# Side-chain changes in a minibinder for an NTF2 family protein

The target is a nuclear transport factor 2 (NTF2) family protein from Comamonadaceae. Its site spans helices, strands and loops, mixing aromatic and aliphatic side chains with a few charged ones.

Target sequence: MKLNHPSSGRRPLRAAFIAGLMALTAGLSLPAAAQTPPEQVFQQYLAAVKAHDKAAVEALIAEDVERSDFPACRPEMSNKQCLSLYIDATVLSQAGEIRVLRTQVQGDTVHATLELRSELTRRAGVERARGTDEVRVRQGRIAAFRFVPDFADEPTRRFFGSLGIGPGAH

Starting minibinder, 85 residues: MLIKELKEILKLMAREVADKDSPDAIIILFAISMASNYLEKLDENGDANLKEFYDEFVEPILEKYFDEEAAEEYRKLAKKVIEGE

In silico complex, binder last:
């Protein structure tokens, strides 16, 4: 999430330096994030969620990740702490289970259409909610993370409607 | 500009919820976060209709989770944003 636009936060900054180092390091297995596919990082995230492993989720998040707008985040929390809290509070602590329907990678960003089942959906009497995780990956770490609900999906409308939001809040 | 102001109203609503330390706070904060994410997506796609968004996402939250006095204050703020002041 962004409130201002200082550099968009989405632009790579270090182009010229990379060319020289790539030539020198061709024989080294640098964990250079430019070589880690974004989808592989997303799969590591899914595995951490499946294991209910909060520390593993946190390890995937860049320290300078874009600030999450999750309102429970206190101002003194780092951006990483804030995103970690959001995922923990809404997925991990809710026994969340993620089923990915498809993924599409655009540049450094994974767009994953998925279904979520959790204690929140079960409490609402809804079989699952659907939406898209938009996950930007840089240097093998999550640099931005946003979930966008799919309000065209009827069970998703029922779920969020039970919370008081969306065009189908009946 | 107006979208940013509406998001600020959502943040004020969320702060009030977080300050109350209610057992249901996490559900309400999640709802506000999802409304904010969706508004952002609508804006990126050029589809944002602020009155429609307010009616479908903001008013129901106010009705469901806020007492009448607090809800009225947020309604006044939102009307200024939606109606251009």
């Amino acid at each position: 999430m962004k409130l201002n636009h200082p550099s968009s936060g989405r632009r790579p900054l270090r182009a010229a330096f990379i060319a020289g180092l790539m030539a020198l390091t061709a024989g080294l297995s640098l964990p250079a994030a430019a070589q880690t596919p974004p989808e592989q990082v997303f799969q590591q995230y899914l595995a951490a969620v499946k294991a209910h492993d909060k520390a593993a989720v946190e390890a995937l998040i860049a320290e300078d990740v874009e600030r999450s707008d999750f309102p429970a985040c206190r101002p003194e929390m780092s951006n990483k702490q804030c995103l970690s809290l959001y995922i923990d509070a809404t997925v991990l602590s809710q026994a969340g289970e993620i089923r990915v329907l498809r993924t599409q990678v655009q540049g450094d960003t994974v767009h994953a259409t998925l279904e979520l089942r959790s204690e929140l959906t079960r409490r609402a009497g809804v079989e699952r909610a659907r939406g898209t995780d938009e996950v930007r990956v840089r240097q093998g770490r999550i640099a931005a993370f946003r979930f966008v609900p799919d309000f065209a999906d009827e069970p998703t409308r029922r779920f969020f409607g039970s919370l008081g939001i969306g065009p189908g809040a009946h | 500009m107006l979208i940013k102001e509406l998001k600020e109203i959502l943040k004020l609503m969320a702060r009030e919820v977080a300050d109350k330390d209610s057992p249901d706070a996490i559900i309400i904060l999640f709802a506000i976060s999802m409304a904010s994410n969706y508004l952002e997506k609508l804006d990126e796609n050029g589809d944002a209709n602020l009155k429609e968004f307010y009616d479908e996402f903001v008013e129901p939250i106010l009705e469901k989770y806020f007492d009448e006095e607090a809800a009225e204050e947020y309604r006044k703020l939102a009307k200024k944003v939606i109606e251009g002041e």

The binder's second helix lays Ile27, Phe30 and Met34 against a hydrophobic target surface that includes Tyr86, Leu120 and Phe160, then continues along the target strand bearing Arg146. Its first helix meets target Asp69 and Pro71, and its third covers target Leu163 to Pro167. All structures and binding outcomes here are computed, not measured.

## Trial 1

What do E16K, I27D and K41E do to the starting binder?

Computed binding is about unchanged, so the start remains the running best. Binder residue 27 trades packing against target Leu120 and Leu163 for a salt bridge to Arg123. Binder residue 41 switches its salt bridge from target Glu134 to Arg146, with a like charge nearby either way. These exchanges may balance out. Position 16 makes no lasting contact.

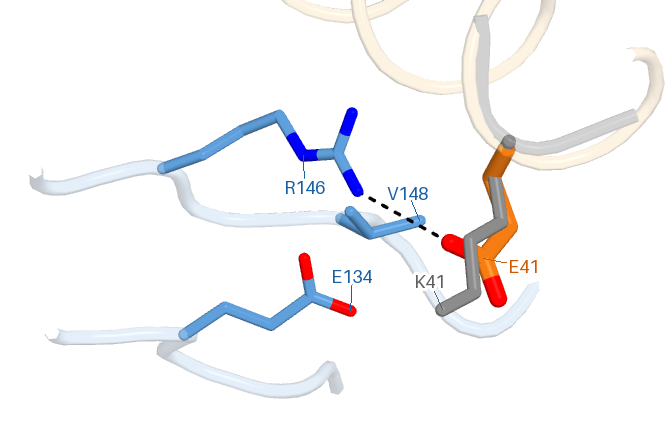
K41E beside target Glu134, Arg146 and Val148, with the old side chain gray, the new one orange and target residues blue. Dashes in these pictures mark polar contacts in a single prediction; only those that persist from model to model count as bonds in the text.

## Trial 2

How does the binder fare with L29A, M34R and E40D?

It ranks far worse, and no reliable complex emerges. Binder Met34 had nestled among target Tyr86, Phe147, Pro149 and Phe160, where a charge is probably costly. Shortening binder Leu29, against target Pro71 and Ala72, or Glu40, paired with target Arg146, may also contribute.

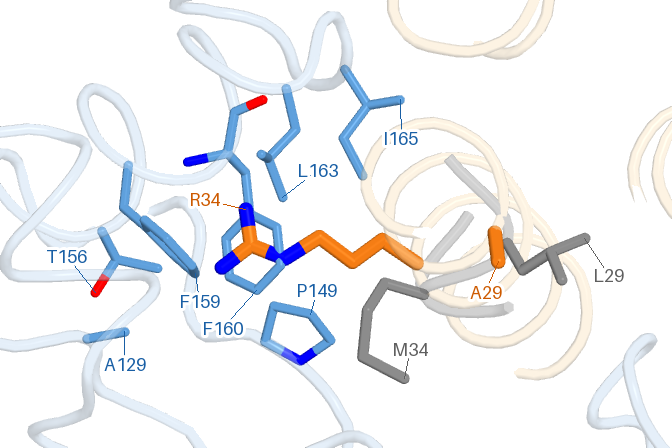
M34R and L29A overlaid on the earlier pose, with target Pro149, Phe159 and Phe160.

## Trial 3

What follows from S22I, E56K and A70E?

Computed binding goes up, making this the running best. Binder positions 22 and 70 have no steady target contact, while Lys56 keeps the backbone hydrogen bond to target Gly166 and the packing against Pro167. Binder Lys64 gains a hydrogen bond to the target's Ser162 backbone, but the mutated residues' own contacts offer no explanation.

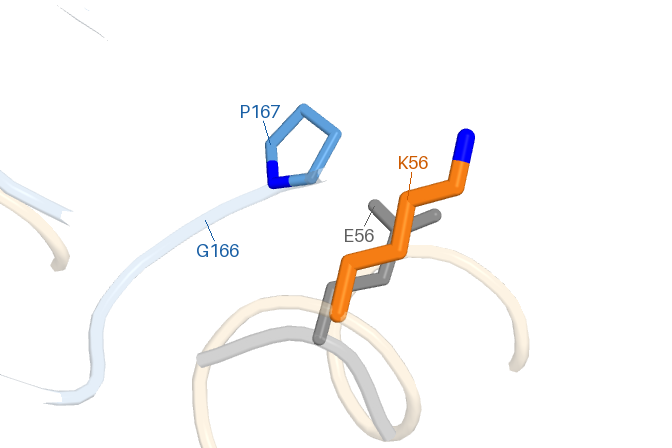
E56K beside target Gly166 and Pro167.

## Trial 4

What happens when K56E alone restores the glutamate?

The rank hardly moves, and the running best keeps Lys56. The bond to target Gly166 uses backbone atoms, which may be why either charge serves. Binder Lys64 loses its new hydrogen bond at no evident cost. The previous gain therefore probably involves S22I, A70E or both.

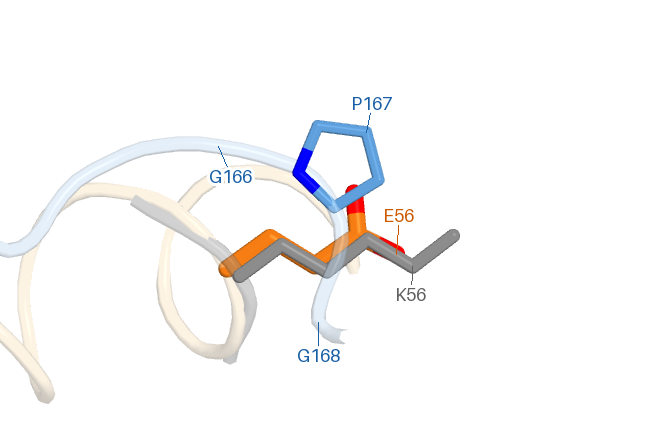
K56E with target Gly166, Pro167 and Gly168.

## Trial 5

What if E44M accompanies K56E?

The pair is predicted to impair binding. Methionine cannot keep binder Glu44's salt bridge to target Arg146, and binder Asn37 also stops packing against that arginine. Binder residue 56 loses touch with target Pro167. Since K56E alone is neutral, the missing salt bridge is the likelier cause.

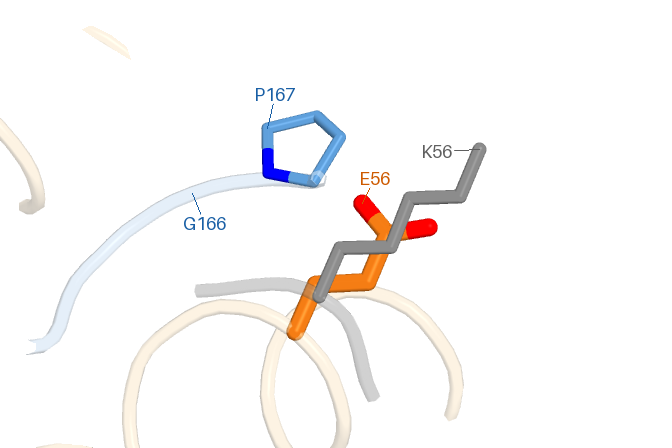
K56E next to target Gly166 and Pro167.

## Trial 6

How does F30L compare with the running best?

It is a far poorer predicted binder. Binder Phe30 reaches target Tyr86, Thr90, Phe159 and Phe160, whereas leucine reaches only Thr90. This aromatic pocket seems to need a large ring as well as hydrophobicity.

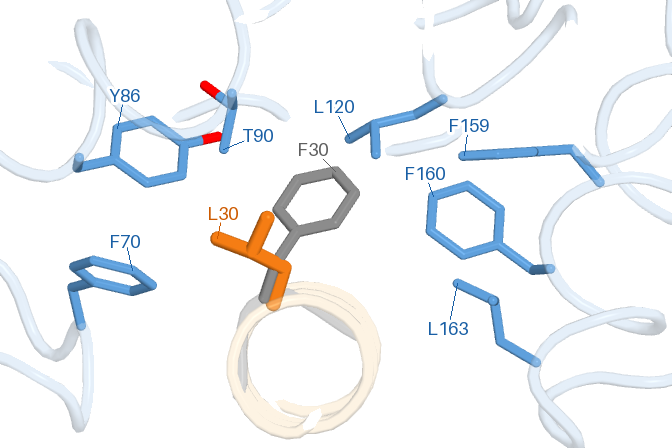
F30L among target Tyr86, Thr90, Phe159 and Phe160.

## Trial 7

Where do K7N and K56E leave the design?

It ranks better and becomes the running best. Binder Lys7 only grazes target Asp69 beforehand, and Asn7 has no steady contact. Binder Glu56 keeps its hold on target Gly166 and Pro167. The neutral result for K56E alone points to K7N, though the contacts do not show why.

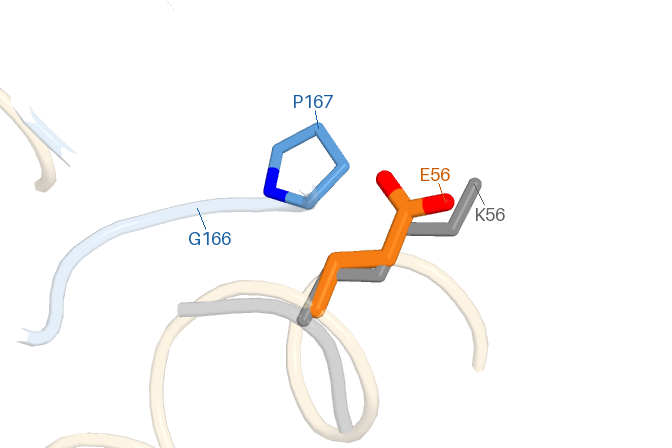
K56E alongside target Gly166 and Pro167.

## Trial 8

What is the effect of L29A, Y38K and F57R?

Computed binding goes down sharply, leaving the binder's placement uncertain. Binder Tyr38 and Phe57 had both rested on target Phe151, with Phe57 also covering target Ile165 to Pro167. Flexible, charged side chains probably replace those rings poorly, but L29A may share the blame.

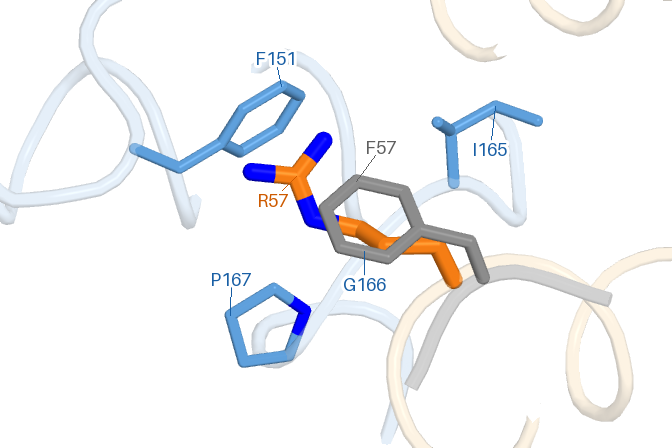
F57R overlaid on the earlier pose, with target Phe151, Ile165 and Pro167.

## Trial 9

What does A35E do by itself?

It ranks far worse, with no dependable bound arrangement. Binder Ala35 only brushes target Ile165, yet a larger, charged side chain probably cannot fit beside that nonpolar surface. A lightly contacting position can still be tightly constrained.

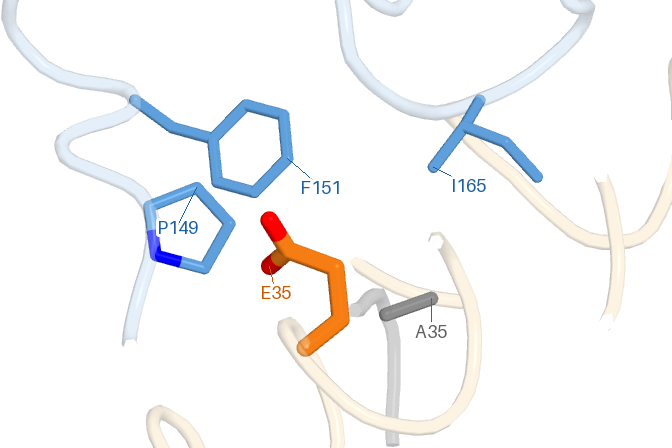
A35E overlaid on the earlier pose, near target Pro149, Phe151 and Ile165.

## Trial 10

How does the design respond to Y38W?

The mutation is predicted to improve binding and joins the running best. Binder Trp38 lies against target Phe151 as tyrosine did, and its broader ring plausibly covers it better. Elsewhere, binder Asp24 gains a salt bridge to target Arg123 and binder Lys11 meets target Pro71, while binder Ile26 gives up some packing.

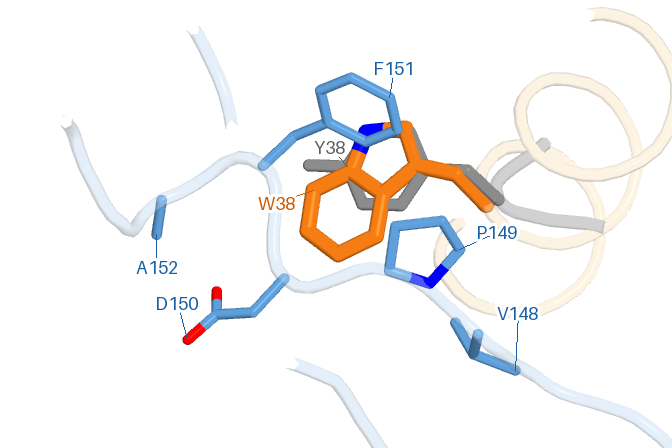
Y38W beside target Pro149, Asp150 and Phe151.

## Trial 11

What comes of F30V, E44W and E56R?

The result is a far poorer predicted binder. Binder Val30 still touches target Phe70, Tyr86 and Thr90 but misses Ala72, Leu85 and Ala89. Binder Trp44 forfeits the salt bridge to target Arg146, while position 56 keeps its contacts. Both losses echo earlier trials, though their shares cannot be separated.

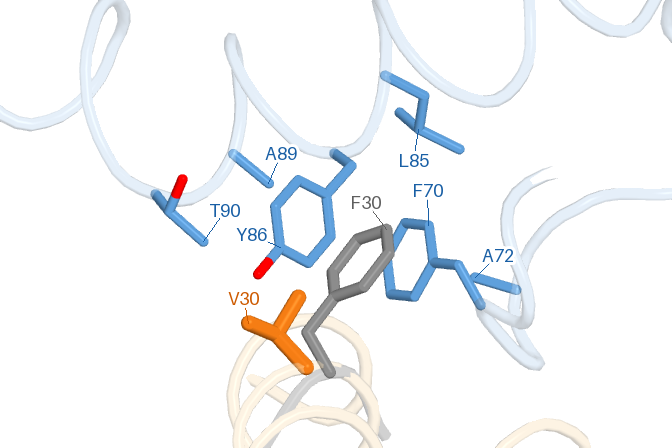
F30V among target Phe70, Leu85, Tyr86 and Thr90.

## Trial 12

How do I28V and F57M fare together?

Computed binding goes down. Binder Met57 touches the same target residues as the ring it replaces, including Phe151 and Pro167, and position 28 stays at the fringe. A flexible chain may fit less snugly than a flat ring, but the contacts leave the cause open.

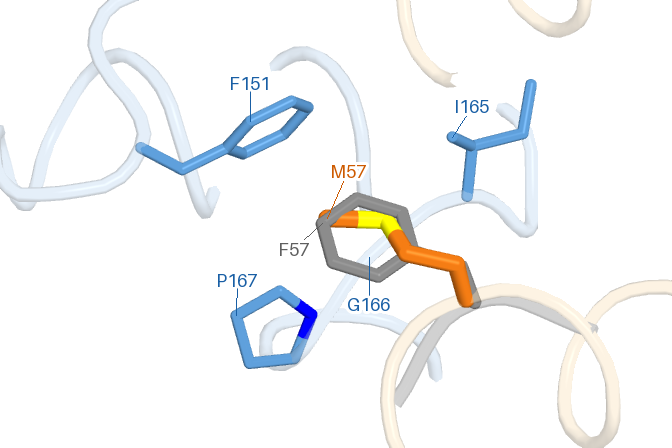
F57M with target Phe151, Ile165, Gly166 and Pro167.

## Trial 13

Where does F30W rank?

It ranks about level with the running best, which keeps Phe30. Tryptophan retains target Phe70, Tyr86 and Thr90, and exchanges Ala72, Leu85 and Ala89 for Phe159 and Phe160. The pocket appears to accept either large aromatic.

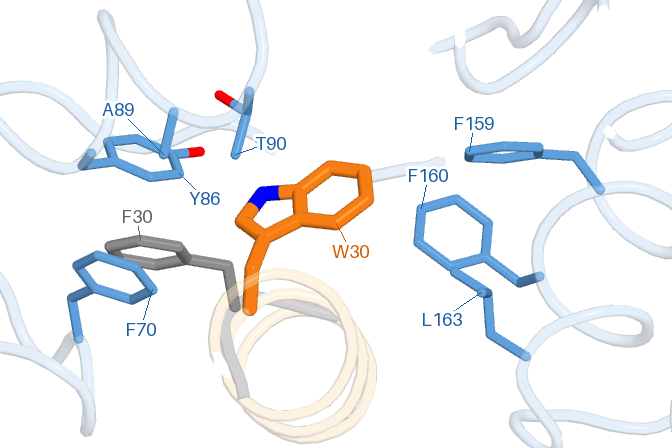
F30W among target Phe70, Tyr86, Phe159 and Phe160.

## Trial 14

What happens with D24E and W38R?

They are predicted to impair binding severely, and no trustworthy complex forms. Glutamate keeps the charge that paired binder Asp24 with target Arg123, whereas arginine removes the ring facing target Phe151. W38R is the more drastic change, though it is not tested alone.

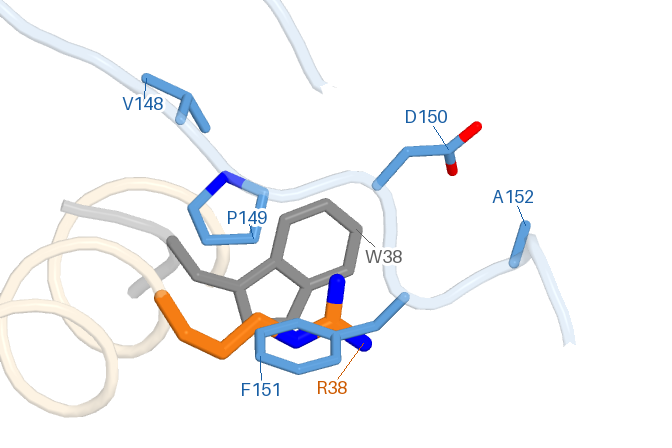
W38R near target Pro149, Asp150 and Phe151.

## Trial 15

What do F30R, N37D and F57L produce?

The variant ranks far worse and cannot be placed reliably. It brings charge to binder Phe30's hydrophobic pocket and removes the ring at position 57. Aspartate also lacks the amide with which binder Asn37 can donate a hydrogen bond to the target's Phe147 backbone. Any of these could matter.

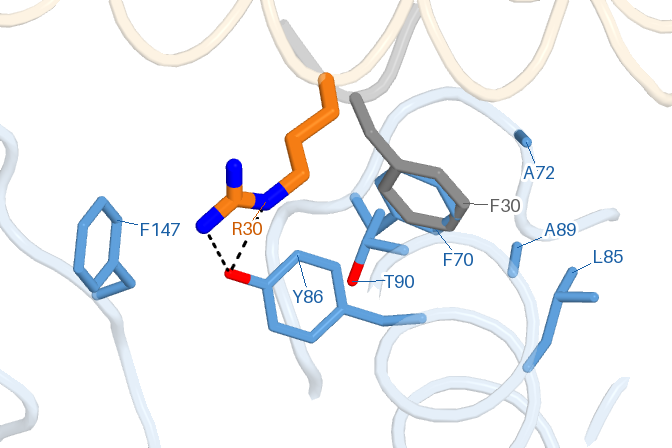
F30R among target Phe70, Tyr86 and Phe147.

## Trial 16

How do N37L and E44D affect the design?

Computed binding goes down steeply, and the docking is uncertain. Leucine's side chain cannot hydrogen-bond to target Phe147, and the shorter aspartate may struggle to reach target Arg146. Two attachments to the same strand may thus be lost together.

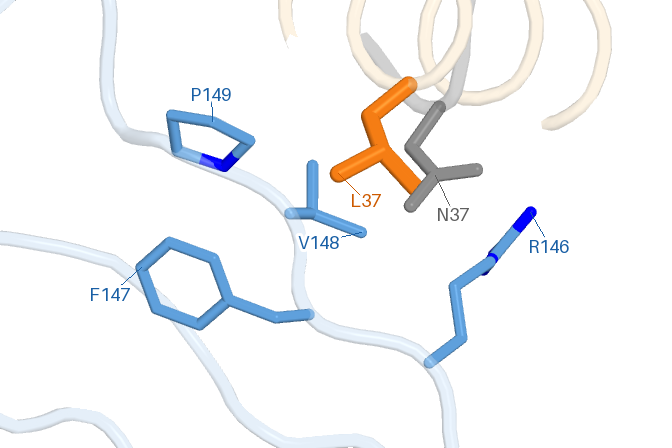
N37L overlaid on the earlier pose, along target Arg146 to Pro149.

## Trial 17

What does I27S change?

It makes a poorer predicted binder. Binder Ser27 hydrogen-bonds to target Arg123 and touches Leu163, but gives up isoleucine's packing against target Ala89 and Leu120. Lost hydrophobic contact is a plausible cause. In trial 1, aspartate's salt bridge or the accompanying mutations may have offset a similar loss.

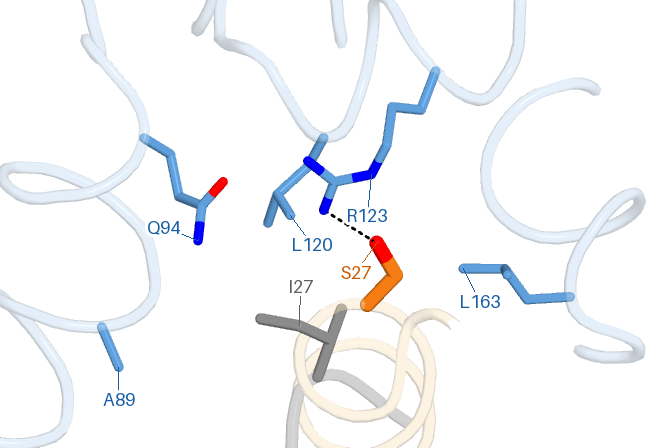
I27S with target Ala89, Leu120, Arg123 and Leu163.

## Trial 18

What results from S33D, N37F and F57L?

The design ranks far worse, without a credible bound structure. Binder Ser33 had sat against target Phe70, a poor neighbor for a charge. The side-chain hydrogen bond from position 37 and the ring at 57 are also removed, so no single mutation can be blamed.

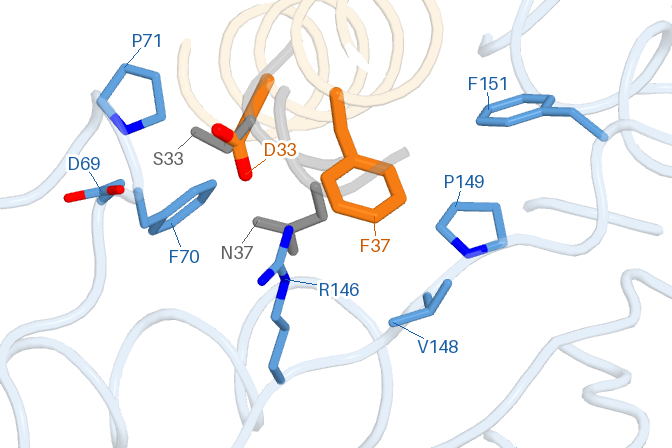
N37F and S33D with target Phe70, Arg146 and Val148.

## What the target wants from a binder

The overall best is the design from trial 10. It carries K7N, S22I, Y38W and A70E, ranks far better than the start and has a confidently predicted interface.

Final sequence: MLIKELNEILKLMAREVADKDIPDAIIILFAISMASNWLEKLDENGDANLKEFYDEFVEPILEKYFDEEEAEEYRKLAKKVIEGE

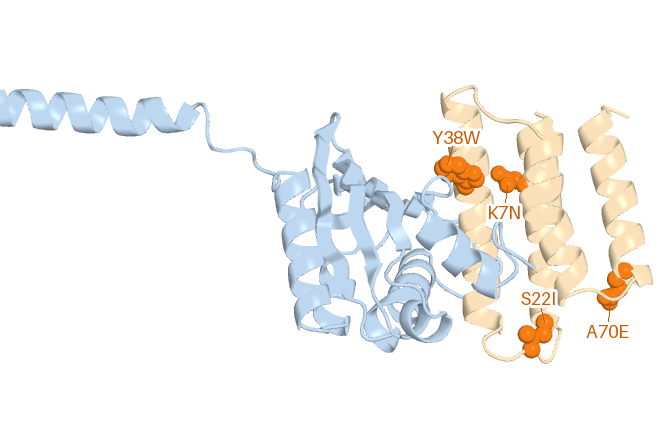
The final complex, with the target pale blue, the binder pale orange and side chains that differ from the start as orange spheres.

The predictions favor a hydrophobic face on the binder's second helix: phenylalanine or tryptophan at 30, isoleucine at 27 and a small residue at 35. Against target Phe151, they prefer tryptophan to tyrosine at 38. Combined mutations suggest, less directly, keeping binder Met34 in its aromatic pocket, Phe57 over the target's Ile165 loop, Asn37 for the target's Phe147 backbone and Glu44 for target Arg146. Binder position 56 accepts either charge.

The predictions disfavor smaller aliphatic side chains at 30, serine at 27 and glutamate at 35. Variants that place a charge at 30, 34, 38 or 57, or replace Asn37, also rank far worse, although each carries other mutations too.